A lone tryptophan, flanked by two aspartates, sits in a loop of Gsl4224, an acidic protein from Gloeobacter. That protein, or possibly one domain of it, is the target here, and the binder is a nanobody of 113 residues. All the structures and binding effects that follow are computed predictions, not laboratory measurements.

Target sequence: MTVTLQKVETEIIEILMEMTADWDLDVEQIQPQTSLVEELEFASIDYVHLVVEIEEHFQRKLDFSELILRDGKYVSDISVQELVNFVTRKLNQD

Starting nanobody: QVQLQESGGGLVQAGGSLRLSCAASGNTSGLYRMGWYRQAPGKEREFVAAIGRKGSPYYADSVKGRFTISRDNAKNTVYLQMNSLKPEDTAVYYCASINKPYWGQGTQVTVSS

Predicted structure:
Amino acid sequence: MTVTLQKVETEIIEILMEMTADWDLDVEQIQPQTSLVEELEFASIDYVHLVVEIEEHFQRKLDFSELILRDGKYVSDISVQELVNFVTRKLNQD
Amino acid sequence: QVQLQESGGGLVQAGGSLRLSCAASGNTSGLYRMGWYRQAPGKEREFVAAIGRKGSPYYADSVKGRFTISRDNAKNTVYLQMNSLKPEDTAVYYCASINKPYWGQGTQVTVSS
């Protein structure tokens, strides 16, 4: 599968908007620089939920442990851009 | 700073129902997402359900369709309606704030066959 960064970005932002619709966040728009923990207030369960939503949307297993885990623990934070870059790279691999 | 009090646990036959309540008090201004976890004997604590400020729920697969989470913001109270209970639902149920990890003391739910 070959996809552009822009297509992945659009779809990832839509998933994040749906997940957070009822979270009463101060963020007006989700943008590439938006942080998942600091700005979107992700807890650890939200990473699990996000992985499921992304993999169901694209119909691919993407091995998110490379992005969200370090030494078996969740990383402190990631940006939307880091997420989009990871997903785009994985979707364009065999 | 924040107190979470669970109630409504007890003993129930398989196929039965229970309704858990979680009342929040203290400085509740940052408690937007609330939820429930449970811990069975010898197991790690696991996620059950969460609810956002406007009432959007999210459920673990193991309870989807059987449990319903709801909230009453005027009372700072979150509810877990548990229907079609199974023995594997037996656990201590903890109320929690999802974003800021405040926990209640837990309430025992026991489902007999």

Residues are numbered sequentially along each chain, not by an antibody scheme. Every substitution is made in the binder, on the best design so far, and is judged against that design. The starting nanobody has no reliable modelled position on the target, so its residues cannot be assigned contacts.

Does changing Tyr58 to Leu, in the binder's CDR2 loop, tend to improve or spoil predicted binding? It seems to do neither. The placement remains uncertain with an aliphatic side chain in place of the ring, and the starting design stays.

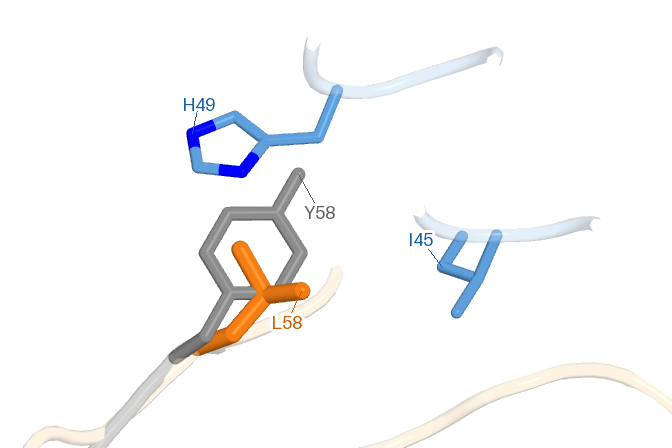
Tyr58 to Leu near the target's Ile45 and His49, with the old side chain gray, the new one orange and target residues blue. Here and below, any dashes link polar atoms that lie close in one sampled model; a bond that most other predictions lack is treated as absent in the text.

If the binder carried Arg33 to Lys, in CDR1, would its predicted binding get stronger? No, it would weaken. Lysine keeps the charge but lacks arginine's flat, hydrogen-bonding guanidinium group. That may matter, though neither design docks reliably enough to show it.

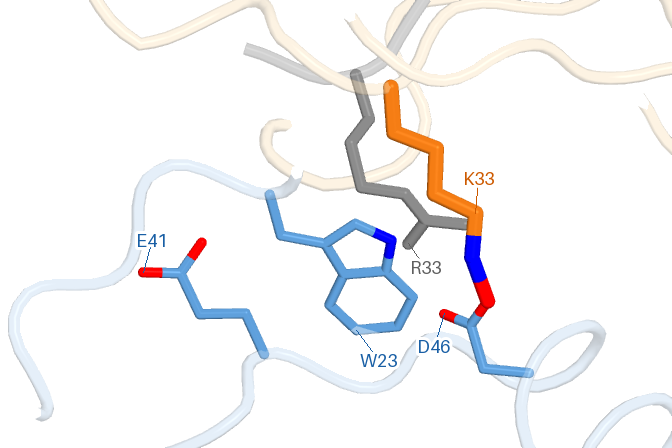
Arg33 to Lys, with the target's Trp23, Glu41 and Asp46.

Do Arg53 to Asn and Gly55 to Thr, both in CDR2, make the binder bind better in the model? No, it is predicted to bind worse, still without a settled position. The loop loses both a positive charge and a flexible glycine, and either could be responsible.

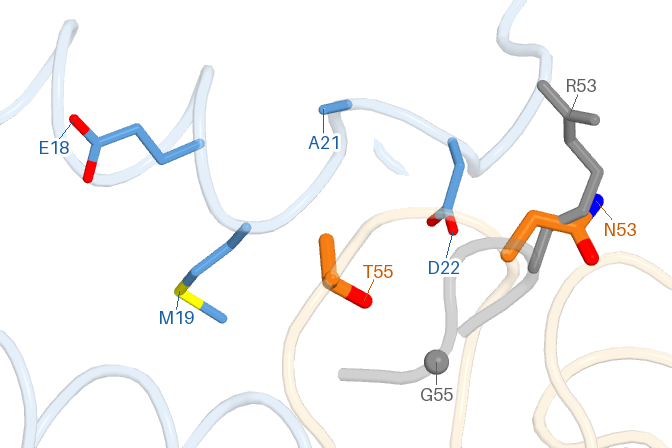
Arg53 to Asn and Gly55 to Thr, with the old binder laid onto the new pose near the target's Glu18, Met19, Ala21 and Asp22.

Is it true that Ser56 to Tyr in CDR2, together with Ile98 to Leu in CDR3, would impair recognition of the target? True, predicted recognition is impaired. One substitution adds bulk and the other moves a branch point, but there is no dependable interface in which to separate their effects.

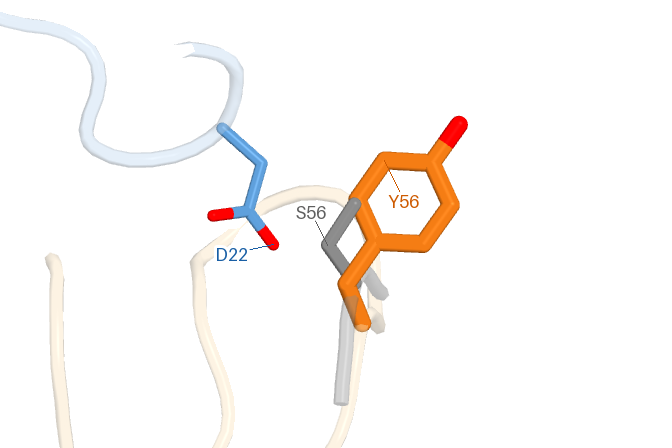
Ser56 to Tyr, with the target's Asp22.

Is the CDR2 pair Gly52 to Lys and Ser56 to Lys bad news for binding? Yes, the prediction gets worse, and the placement stays doubtful. Adding positive charge is evidently not enough, even against an acidic target, and long side chains may fit poorly where small ones stood.

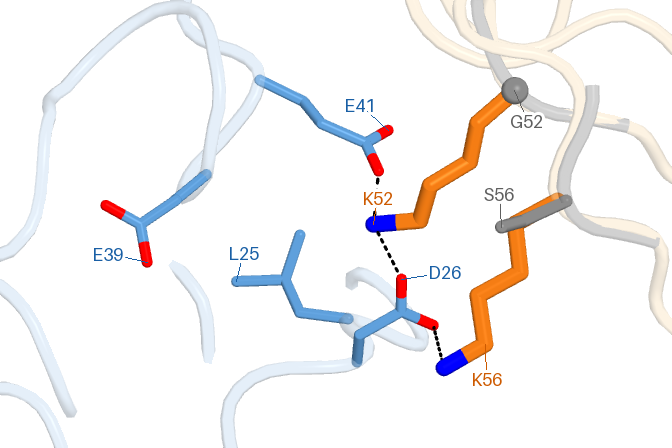
Gly52 to Lys and Ser56 to Lys, with the old binder laid onto the new pose near the target's Leu25, Asp26, Glu39 and Glu41.

Does Lys54 to Gln, also in CDR2, tend to improve or spoil modelled binding? It tends to improve it, and this becomes the best design so far. The binder now has a credible position, with Gln54 resting against the target's Asp22 and hydrogen-bonding to it through the binder's backbone. Any residue but proline could offer such a bond, so the contacts do not explain why glutamine does better than lysine.

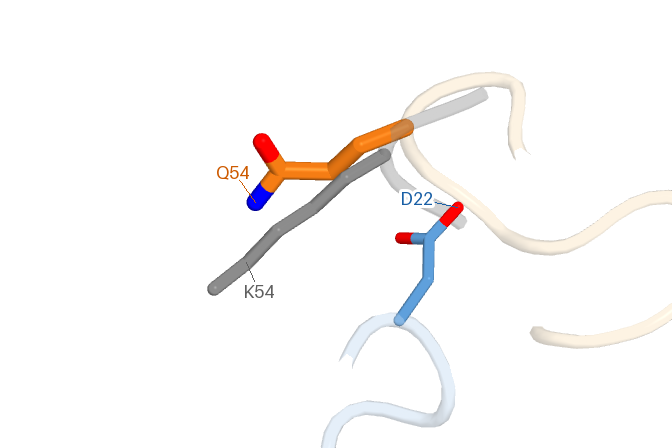
Lys54 to Gln, with the target's Asp22.

In this design the binder's Arg53 forms a salt bridge with the target's Asp24. With Arg53 to Ser, would predicted binding get stronger? No, it would stay about the same, and arginine is kept. Ser53 hydrogen-bonds to the target's Asp22 and Asp24, and its backbone bonds to Asp22 as well, including to that residue's own backbone. These close polar contacts probably make up for the lost bridge.

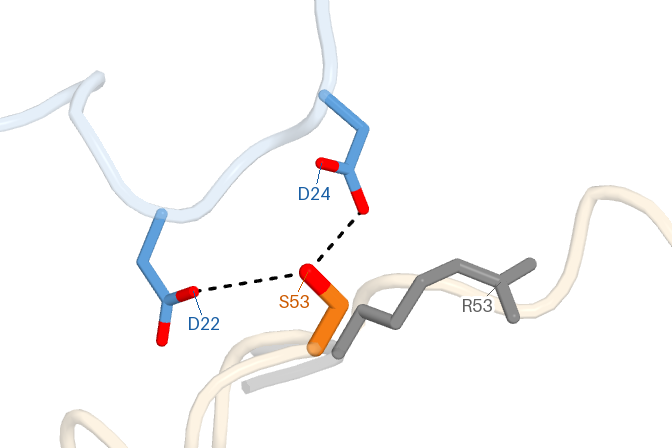
Arg53 to Ser, with the target's Asp22 and Asp24.

The binder's Gly52 only grazes the target's Asp22. Does Gly52 to Phe make it bind better? No, it is predicted to bind far worse, and the model can no longer place it reliably. Glycine's slight contact probably reflects a tight space, where a ring would push CDR2 away from the target.

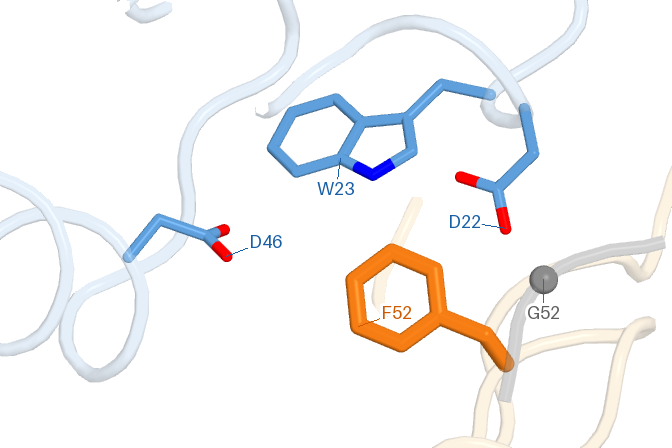
Gly52 to Phe, with the target's Asp22, Trp23 and Asp46.

The binder's Gln54 and Ser56 both lie against the target's Asp22 and bond to it through their backbones, and the serine's hydroxyl bonds to it too. Is it true that Gln54 to Asn with Ser56 to Tyr would impair recognition? True, and the predicted loss is large, leaving no trustworthy pose. Tyrosine may be too long to stand in for serine, but the shorter amide at position 54 could share the blame.

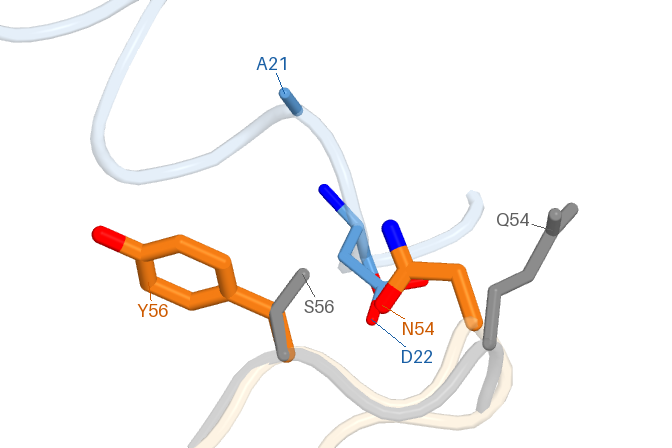
Gln54 to Asn and Ser56 to Tyr, with the variant laid onto the earlier design's pose beside the target's Ala21 and Asp22.

In CDR1, the binder's Tyr32 leans on the target's Asp24. Is Tyr32 to Lys bad news for binding? No, it is very good news in the prediction, and the lysine joins Gln54 in the best design so far. Lys32 still lies along the target's Asp24, but it also hydrogen-bonds to that residue's backbone and forms a salt bridge with the target's Glu41. A long, flexible chain with a positive tip seems to suit this spot because it can engage both acidic stretches of loop at once.

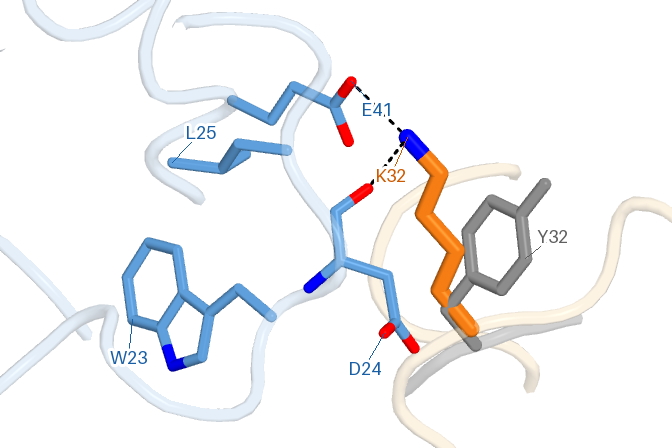
Tyr32 to Lys, with the target's Trp23, Asp24, Leu25 and Glu41.

The binder's Lys100 and Pro101, in CDR3, make no lasting contact with the target. Do Lys100 to Asp and Pro101 to Asp together tend to improve or spoil predicted binding? They tend to improve it, and both are carried forward. Neither aspartate holds on to the target, so the contacts leave the gain unexplained. An effect on the shape of CDR3 is possible, and neither substitution can be credited alone.

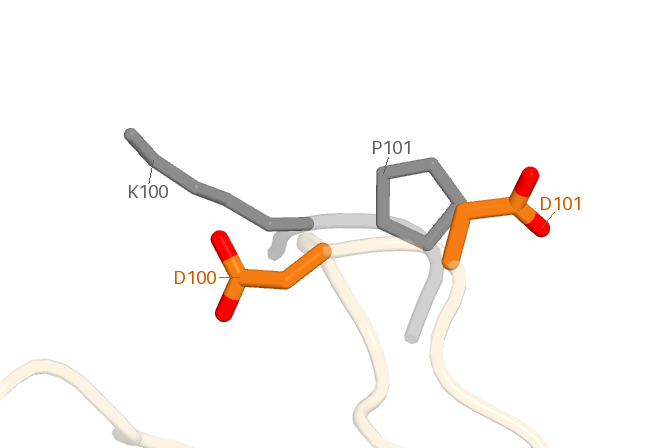
Lys100 to Asp and Pro101 to Asp, with no target residue close enough to be drawn.

The binder's Lys32 lies on the target's Asp24, bonds to its backbone and pairs with Glu41. If the binder carried Lys32 to Asn, would modelled binding get stronger? No, it would weaken sharply. Asn32 hydrogen-bonds to the backbone of the target's Trp23 instead, and the binder's Arg53 loses its backbone bond to the target's Asp22. Asparagine is polar, but probably too short, and without the charge, to replace lysine's link to Glu41.

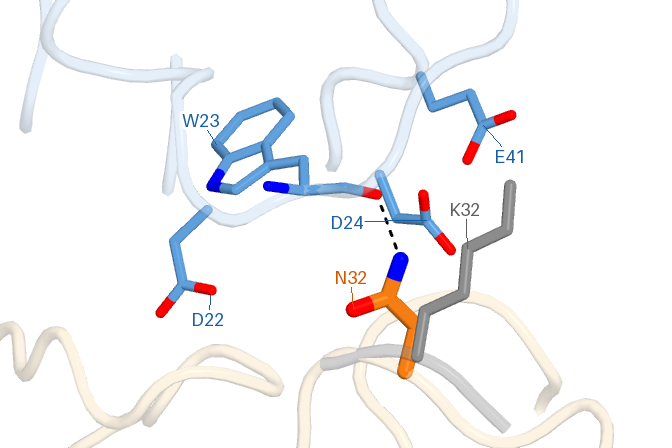
Lys32 to Asn, with the target's Asp22, Trp23, Asp24 and Glu41.

Does Lys32 to Ile, replacing that same partner of the target's Asp24 and Glu41, make the binder bind better? No, it is predicted to bind worse. Ile32 nestles against the target's Trp23 and Asp24, and the binder's Arg53 gains a backbone-to-backbone bond with the target's Asp22. These gains apparently fall short of repaying the lost salt bridge and hydrogen bond.

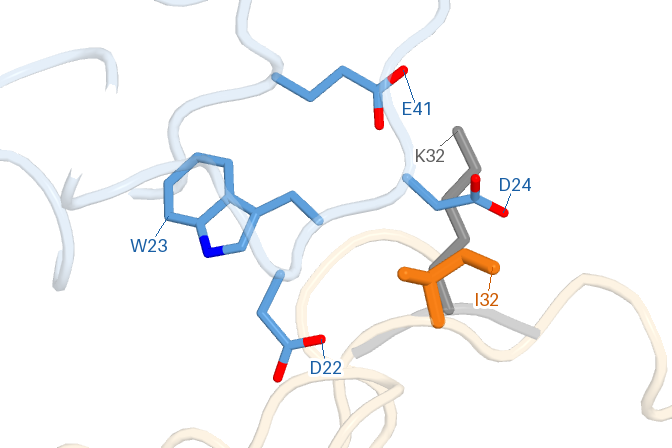
Lys32 to Ile, with the target's Asp22, Trp23, Asp24 and Glu41.

The binder's Gly52 still just brushes the target's Asp22. Is it true that Gly52 to Leu would impair recognition? True, predicted recognition is severely impaired, and the pose becomes unreliable. Leucine fares like phenylalanine, which suggests that the trouble is bulk, or the loss of glycine's backbone freedom, more than anything peculiar to a ring.

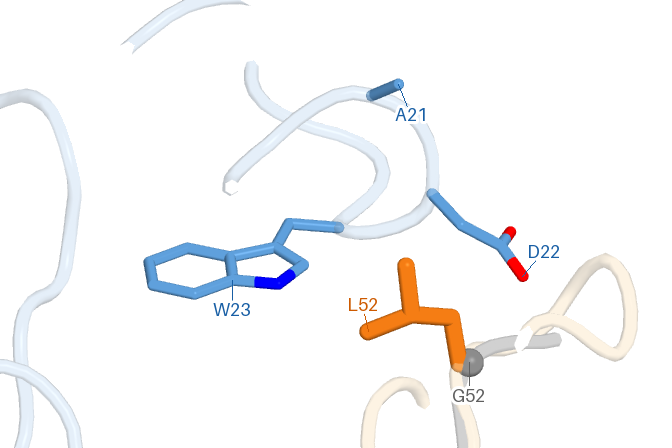
Gly52 to Leu, with the variant laid onto the earlier design's pose beside the target's Ala21, Asp22 and Trp23.

Is Lys32 to Leu, at the position that links the target's Asp24 and Glu41, bad news for binding? Yes, very bad news in the model. Leu32 makes only faint contact with the target's Trp23. Elsewhere the binder's Arg53 loses its backbone bond to the target's Asp22, and its Asn99 no longer bonds to the backbone of the target's Glu41. The target's Ile45 loses the binder's Ile98 and meets its Tyr58 instead. Leucine seems to lack both lysine's charge pairing and isoleucine's fit, letting the wider interface shift.

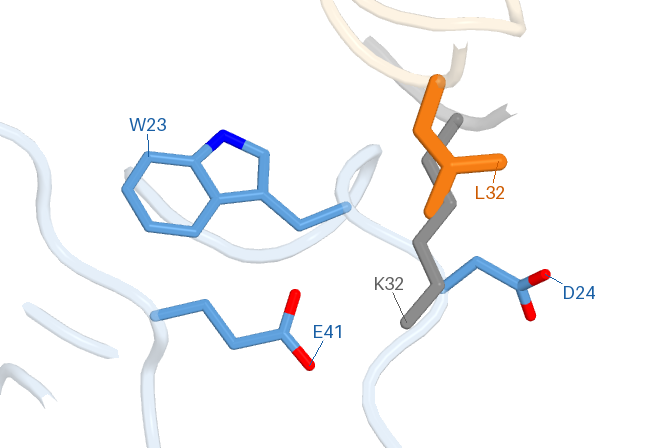
Lys32 to Leu, with the target's Trp23, Asp24 and Glu41.

The binder's Lys32 holds the target's Asp24 and Glu41, while its Gln54 rests on and bonds to the target's Asp22. Do Lys32 to Asn and Gln54 to Arg together tend to improve or spoil predicted binding? They tend to spoil it badly. Asn32 again bonds to the backbone of the target's Trp23. Arg54 keeps glutamine's contacts, adds salt bridges with the target's Asp22 and Asp24, and bonds to the backbone of its Ala21. Since Asn32 alone brings a large predicted loss, the arginine need not be harmful, but its new bridges do not rescue the design.

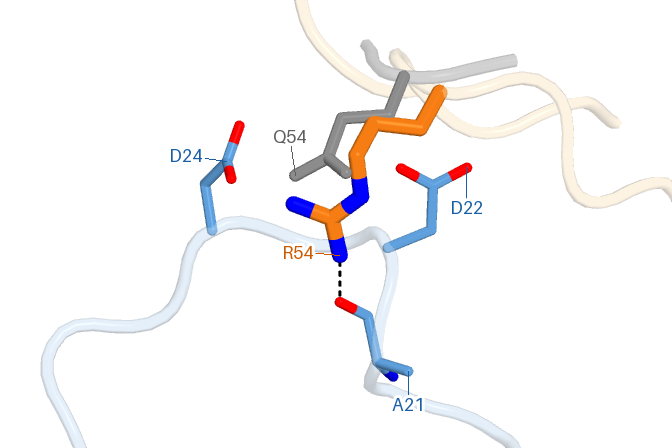
Gln54 to Arg, with the target's Ala21, Asp22 and Asp24.

The binder's Gln54 sits on the target's Asp22, and its Tyr58 against the target's His49. With Gln54 to Phe and Tyr58 to His, would predicted binding get stronger? No, it would weaken greatly. Both new residues keep the contacts of the old ones, although the binder's Arg53 loses its backbone bond to the target's Asp22. So small a change in contacts hardly explains the drop, and either substitution could cause it.

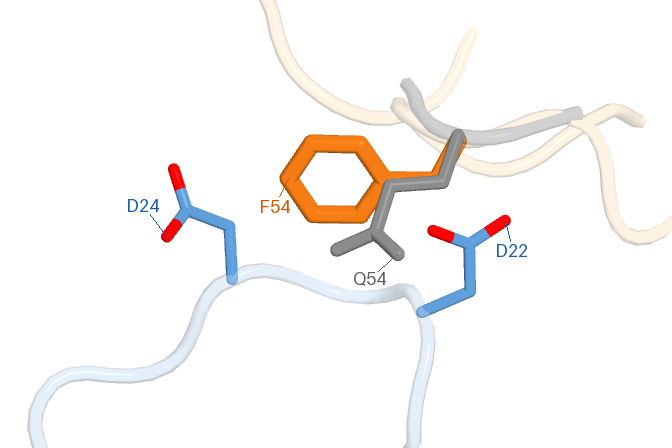
Gln54 to Phe, with the target's Asp22 and Asp24.

Does Lys32 to Arg, at the binder's contact with the target's Asp24 and Glu41, make it bind better? No, predicted binding stays about the same, and lysine remains. Arg32 still lies on Asp24 and forms the salt bridge with Glu41, but lacks the hydrogen bond to the Asp24 backbone. Set beside tyrosine, asparagine, isoleucine and leucine, this suggests that a positive charge reaching Glu41 matters more than that bond.

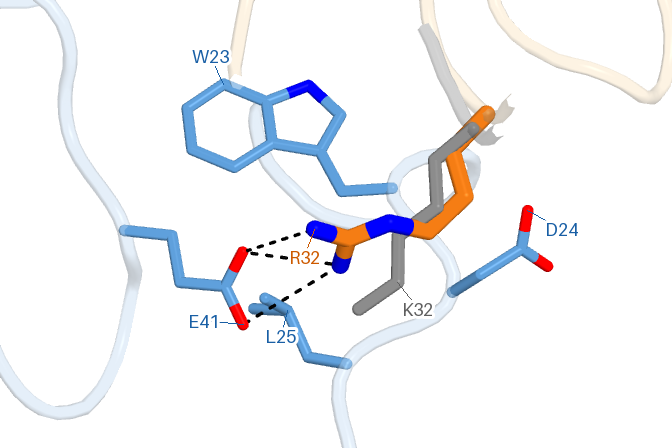
Lys32 to Arg, with the target's Trp23, Asp24, Leu25 and Glu41.

The binder's Arg53 rests on the target's Asp24, forms a salt bridge with it, and bonds through its backbone to the target's Asp22. Is it true that Arg53 to Tyr would impair recognition? True, the predicted impairment is large. Tyr53 merely skims Asp22, and a new contact between the binder's Tyr37 and the target's Ile45 does not compensate. Serine is tolerated here in an earlier design, so lost charge is probably not the whole reason. The stiff ring seems unable to make either arginine's bridge or serine's close hydrogen bonds.

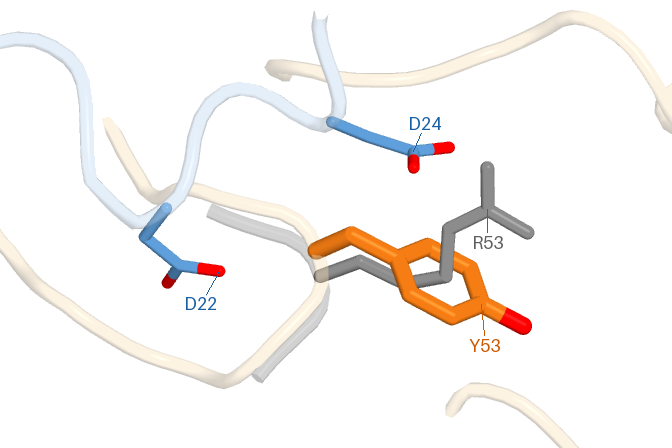
Arg53 to Tyr, with the target's Asp22 and Asp24.

The best design overall carries Tyr32 to Lys, Lys54 to Gln, Lys100 to Asp and Pro101 to Asp. It is predicted to bind far better than the starting nanobody, and its interface is modelled with confidence.

Final nanobody: QVQLQESGGGLVQAGGSLRLSCAASGNTSGLKRMGWYRQAPGKEREFVAAIGRQGSPYYADSVKGRFTISRDNAKNTVYLQMNSLKPEDTAVYYCASINDDYWGQGTQVTVSS

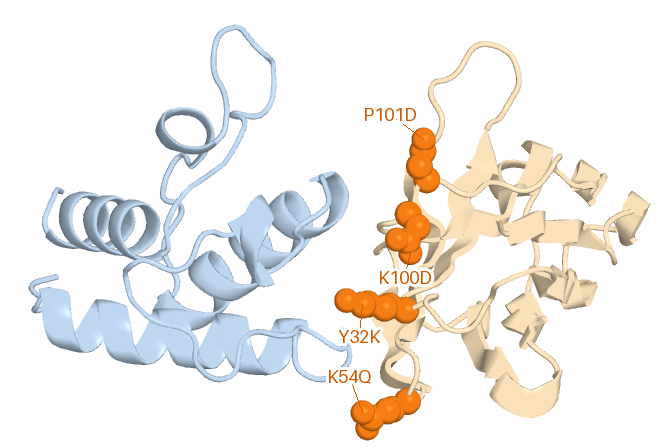
The whole final complex, with the target pale blue, the binder pale orange and the side chains that differ from the start as orange spheres.

Against this target, the predictions favor positive charge in particular places. The clearest is binder position 32, where lysine or arginine lies along the target's Asp24 and reaches its Glu41, and where every uncharged residue tried does worse. Next door, the binder's Arg33 rests on the target's Trp23 and pairs with its Asp46. Lysine does worse there, though it is tried only before a pose emerges.

Around the target's Asp22, the predictions favor a snug CDR2 that offers backbone hydrogen bonds from positions 53 to 56. That means glycine at 52, arginine or serine at 53, and glutamine over lysine at 54. Gly55 and Ser56 look worth keeping, although they are only ever changed in pairs with other positions.

The modelled interface is completed by the binder's framework Phe47 and CDR3 Ile98 on the target's helical Ile45, its Tyr58 on the target's His49, and its Asn99 bonded to the backbone of the target's Glu41. These roles rest mainly on the structure, while the aspartate pair at binder positions 100 and 101 is favored without any steady contact. What the predictions discourage is bulk at 52, tyrosine at 53, loss of the charge at 32, and the assumption that more positive charge anywhere will help against an acidic surface.